# Mutating an antibody against FlgN

The target is the FlgN protein of Halanaerobium, possibly a single domain of it: MKDLFKLYQKLKSLTKAEADLIEAGDFDILQEKLASKNEVIAEIDKVEQEDYFAQLALSLTKDELQQKKTKLHNLLKEIAELQAQNMQELEEKKKENKERMISLYSREKSIKGYLNSDKYEAKFFDQKS

The site is a helical surface, and the binder is an antibody Fv that starts as: VH: QVQLVQSGAEVKKPGSSVKVSCKASGYTSTNYDISWVRQAPGQGLEYLGYISFRFGVTNYNDKFKGRVTITADKSTSTAYMELSSLRSEDTAVYYCARNVYTARGYLTDVWGQGTMVTVSS VL: DVVMTQSPLSLPVTLGQPASISCRSSQSLVDSSGDTSLYWFQQRPGQSPRRLIYKVSNRDSGVPDRFSGSGSGTDFTLKISRVEAEDVGVYYCMQNLEDLWTFGQGTKLEIK

All structures and binding outcomes here are computed predictions, not laboratory measurements. Binder residues are marked HC (heavy chain) or LC (light chain), unmarked residues are the target's, and numbering runs sequentially along each chain.

Initially, HC D33, HC Y50 and HC Y101 hydrogen-bond to H73, while HC F55 rests against F53, L72, H73 and L76. Each round mutates the reference, meaning the best design so far.

1. Does HC V100I give the target a stronger partner than the starting design? No, the prediction is an equivalent one, so the reference stays. In CDR-H3, valine rests against E121, whereas isoleucine finds no lasting contact in a shifted pose. That contact apparently contributes little.

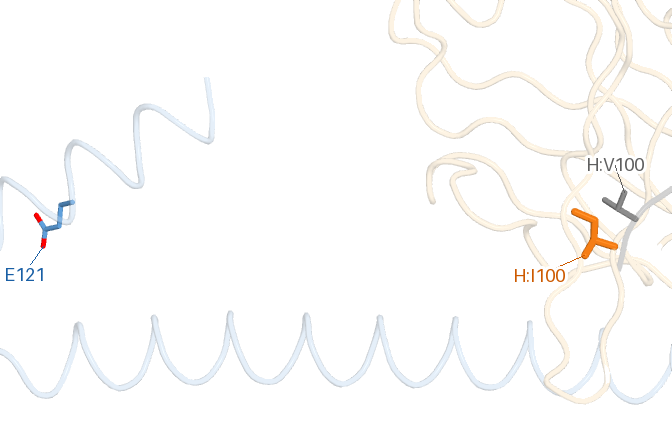
HC V100I beside E121, with the old side chain gray, the new one orange and target residues blue. These views use one predicted model apiece and draw its polar contacts as dashes; the description keeps to bonds found in a majority of the models.

2. What is HC Y27D + HC Y50E + HC Y101N likely to do to binding? It is predicted to diminish it greatly. HC Y27 in CDR-H1 only grazes D118, but the other two tyrosines hydrogen-bond to H73 and lie against it, and HC Y101 also covers L76 and K77. Losing those rings plausibly strips the interface's center, though the variant cannot be placed reliably and no mutation is isolated.

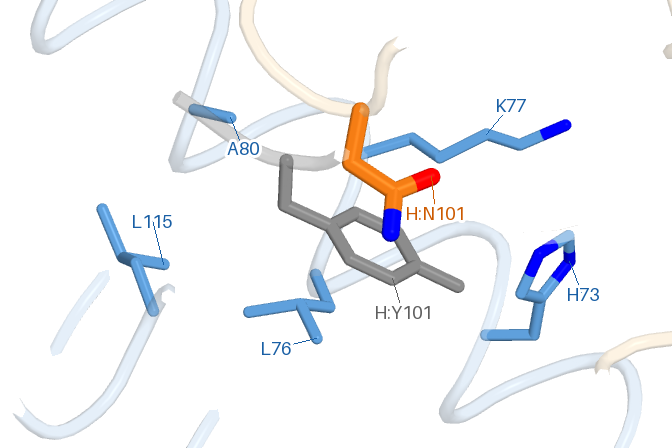
HC Y101N laid onto the reference pose, with H73, L76, K77, A80 and L115.

3. Would HC T102I bind more weakly than the reference, or more strongly? More weakly, by prediction. This CDR-H3 threonine merely brushes A80, E121 and F125. Isoleucine replaces its hydroxyl with hydrocarbon, but without a dependable pose, the contacts leave the loss unexplained.

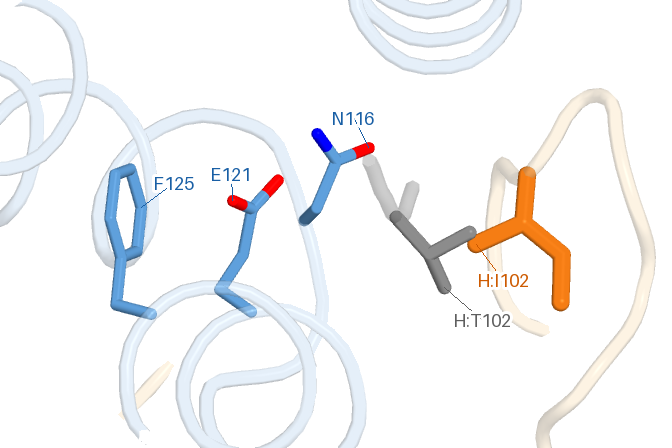
HC T102I with N116, E121 and F125.

4. Does HC R104S make a stronger partner? Yes, it is predicted to, and it becomes the reference. Both residues only skim A84 from CDR-H3, but the pose shifts: HC R54 meets L76, HC F55 meets Y8, and the HC G56 backbone hydrogen-bonds to K69, while LC K55 loses its salt bridge to E81. Removing a long, charged side chain may let neighboring CDR-H2 settle closer.

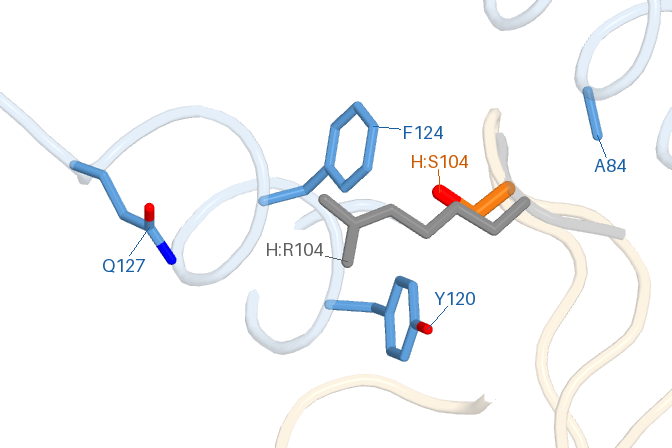
HC R104S with A84, Y120, F124 and Q127.

5. How is LC D35L likely to affect binding? Hardly at all in the prediction, so it is set aside. In CDR-L1, aspartate now just grazes Q85, whereas leucine lies against E81, L82 and Q85. As the pose shifts, LC S32 gains hydrogen bonds to K12 and E78, but the backbone bonds from HC G56 to K69 and HC Y106 to E81 disappear. Gains and losses may cancel.

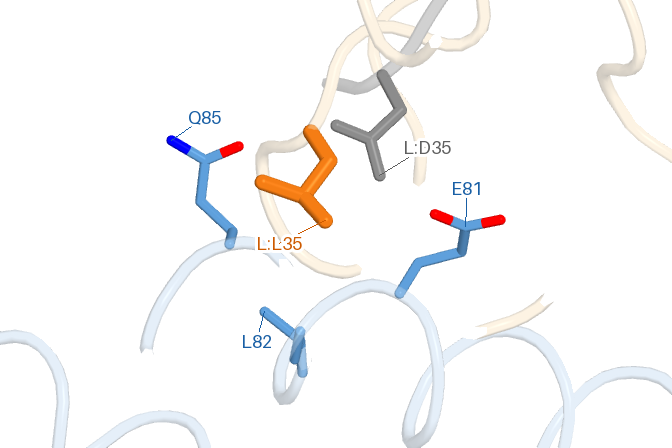
LC D35L with E81, L82 and Q85.

6. Would HC G56D + HC N99S + LC D35L bind more weakly or more strongly? More strongly, as modelled, and all three enter the reference. Leucine again covers E81, L82 and Q85, but now both backbone bonds survive, including the one to K69 from HC D56 in CDR-H2. HC position 99 in CDR-H3 has no stable contact before or after. LC S32 bonds to K12 and LC S33 meets L82, while HC Y101 loses its packing against H73. Leucine alone brings no gain, so the HC mutations seem to matter, separately or in concert with it.

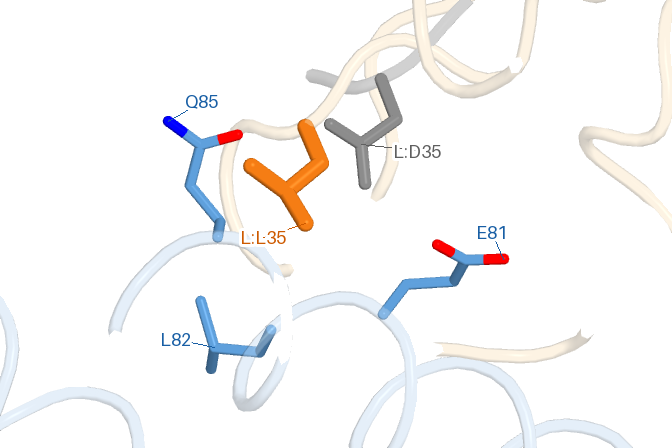
LC D35L, one of this round's mutations, with E81, L82 and Q85.

7. Does HC Y106T + LC S32D + LC L35Y offer the target a stronger partner? No, a far weaker one is predicted. Threonine gives up the CDR-H3 tyrosine's packing against K77 and E81 and its backbone bond to E81. LC D32 loses the K12 bond, LC Y35 retains only L82, and the pose shifts. All three positions shed contacts, so the blame cannot be assigned.

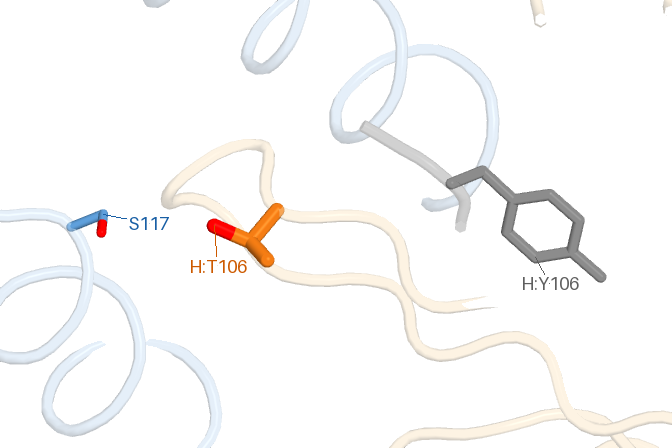
HC Y106T with S117, the reference laid onto the variant's pose.

8. What should HC G105L do to binding? The expected effect is a sharp decline. This CDR-H3 glycine lightly touches A80, E81 and A84, and leucine only grazes A80, Q83 and A84 in a shifted pose. Neighboring HC Y106 loses its K77 packing and E81 bond, and HC D56 loses its K69 bond. The loop probably needs glycine's smallness or flexibility.

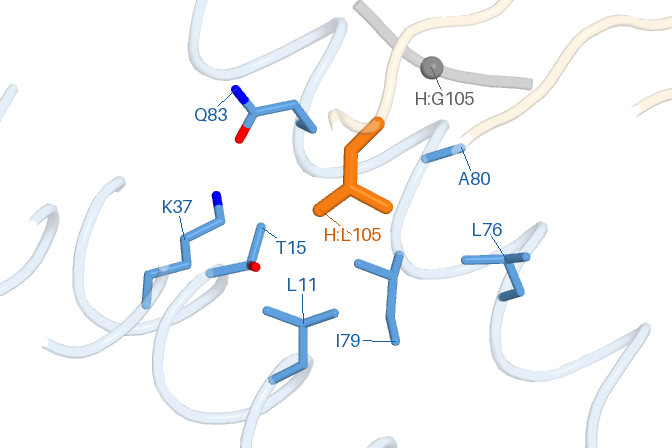
HC G105L with L76, I79, A80 and Q83, the reference laid onto the variant's pose.

9. Is HC Y101N + HC Y106H + LC D31H weaker than the reference, or stronger? Weaker, according to the prediction, and in a different pose. Asparagine keeps K77 but loses H73 and L76, while HC H106 holds nothing steadily. LC H31 removes a negative charge near E78 and brushes E81, but any relief seems outweighed by losing both tyrosines.

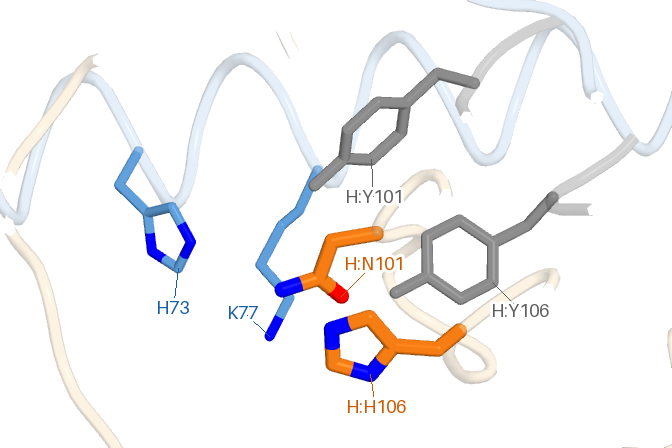
HC Y101N + HC Y106H with H73 and K77, the reference laid onto the variant's pose.

10. Can HC G105I supply a stronger partner? No, it is computed to be much weaker. Isoleucine loses glycine's light contacts with A80, E81 and A84. As with leucine, HC Y106 leaves K77 and the HC D56 bond to K69 breaks, despite a new salt bridge from HC D33 to K77. Both results suggest that bulk here disturbs the surrounding interface.

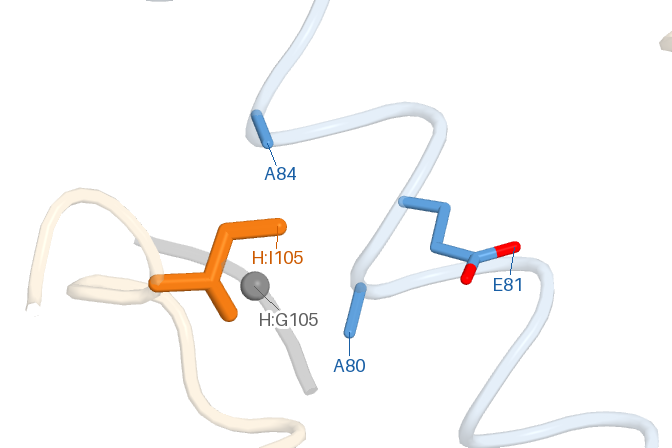
HC G105I with A80, E81 and A84.

11. What is the likely effect of LC S32K? Predicted binding diminishes. The CDR-L1 serine hydrogen-bonds to K12, whereas lysine finds no stable partner, perhaps because the positive charges repel. HC D56 also loses its K69 bond, and LC D99 lets go of H73 and N74.

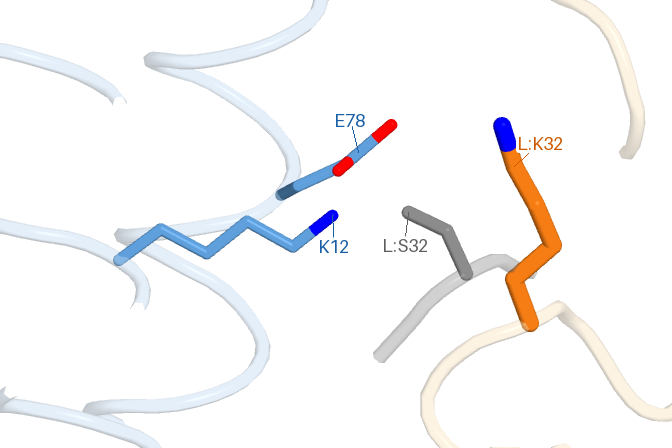
LC S32K with K12 and E78.

12. Would HC A103S weaken binding or strengthen it? Probably neither, as the predictions are roughly equal, and alanine stays. It skims A80, Q83, A84 and M87 from CDR-H3, and serine skims the last three. The added hydroxyl finds no hydrogen bond to the target.

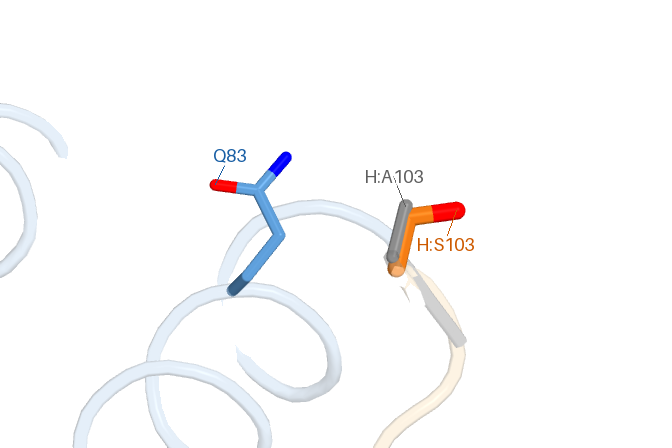
HC A103S with Q83.

13. Does LC N58Q produce a stronger partner? No, a comparable one is expected, leaving the reference unchanged. Both amides hydrogen-bond to Q88 from CDR-L2, although packing is lost there and between LC D99 and N74. Keeping the bond may be enough.

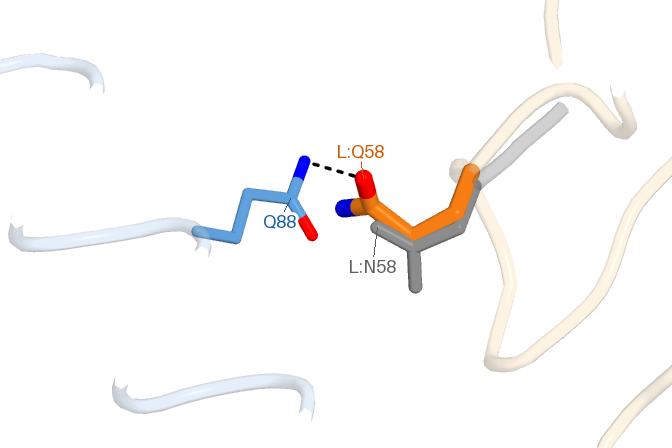
LC N58Q with Q88, the reference laid onto the variant's pose.

14. What is HC Y106I + LC D31E + LC S32T likely to do? It lowers predicted binding. Isoleucine rests on E81 and A84 but lacks tyrosine's K77 contact and backbone bond. LC E31 lies near the like charges of both E78 and E81, and LC T32 loses the K12 bond. HC Y101 also loses its H73 bond. New salt bridges from HC R54 to D45 and LC K55 to E81 apparently cannot compensate.

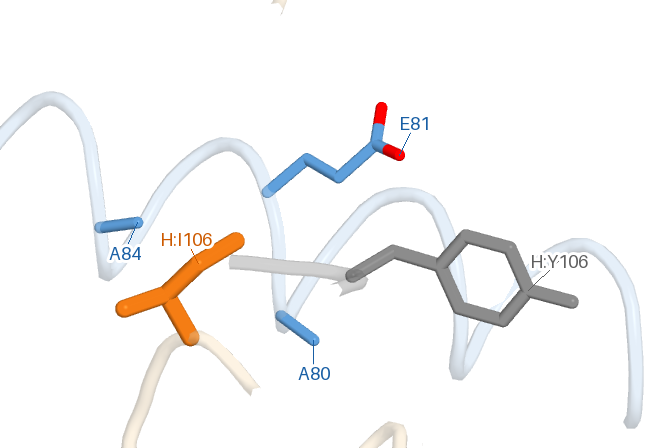
HC Y106I with A80, E81 and A84, the reference laid onto the variant's pose.

The best design comes from round 6 and carries HC G56D + HC N99S + HC R104S + LC D35L: VH: QVQLVQSGAEVKKPGSSVKVSCKASGYTSTNYDISWVRQAPGQGLEYLGYISFRFDVTNYNDKFKGRVTITADKSTSTAYMELSSLRSEDTAVYYCARSVYTASGYLTDVWGQGTMVTVSS VL: DVVMTQSPLSLPVTLGQPASISCRSSQSLVDSSGLTSLYWFQQRPGQSPRRLIYKVSNRDSGVPDRFSGSGSGTDFTLKISRVEAEDVGVYYCMQNLEDLWTFGQGTKLEIK

It is predicted to bind far better than the start, with moderate confidence in the modelled interface.

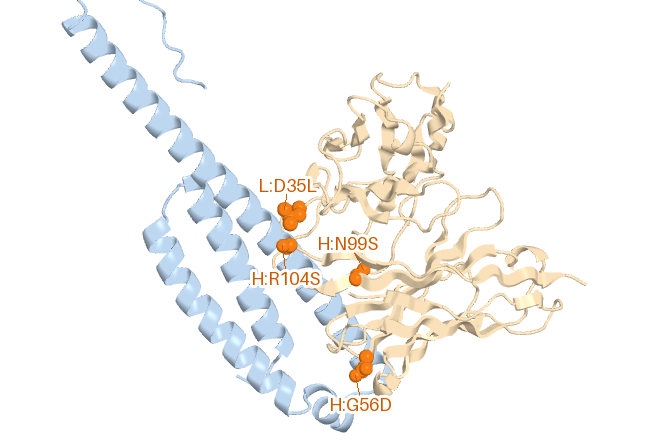
The final complex, with the target pale blue, the binder pale orange and mutated side chains as orange spheres.

The predictions favor a binder built around aromatic contacts: HC F55 on the patch of Y8, F53, L72 and L76, HC Y50 and HC Y101 joining HC D33 at H73, and HC Y106 across K77 and E81. That case rests on contacts and combined mutations, while single mutations support serine over arginine at HC 104 and glycine at HC 105. On the light chain, the predictions favor serine at LC 32 facing K12, accept either amide at LC 58, and favor leucine at LC 35 when accompanied by HC D56 and HC S99. They discourage bulk at HC 105, lysine at LC 32, and combinations that remove the central tyrosines.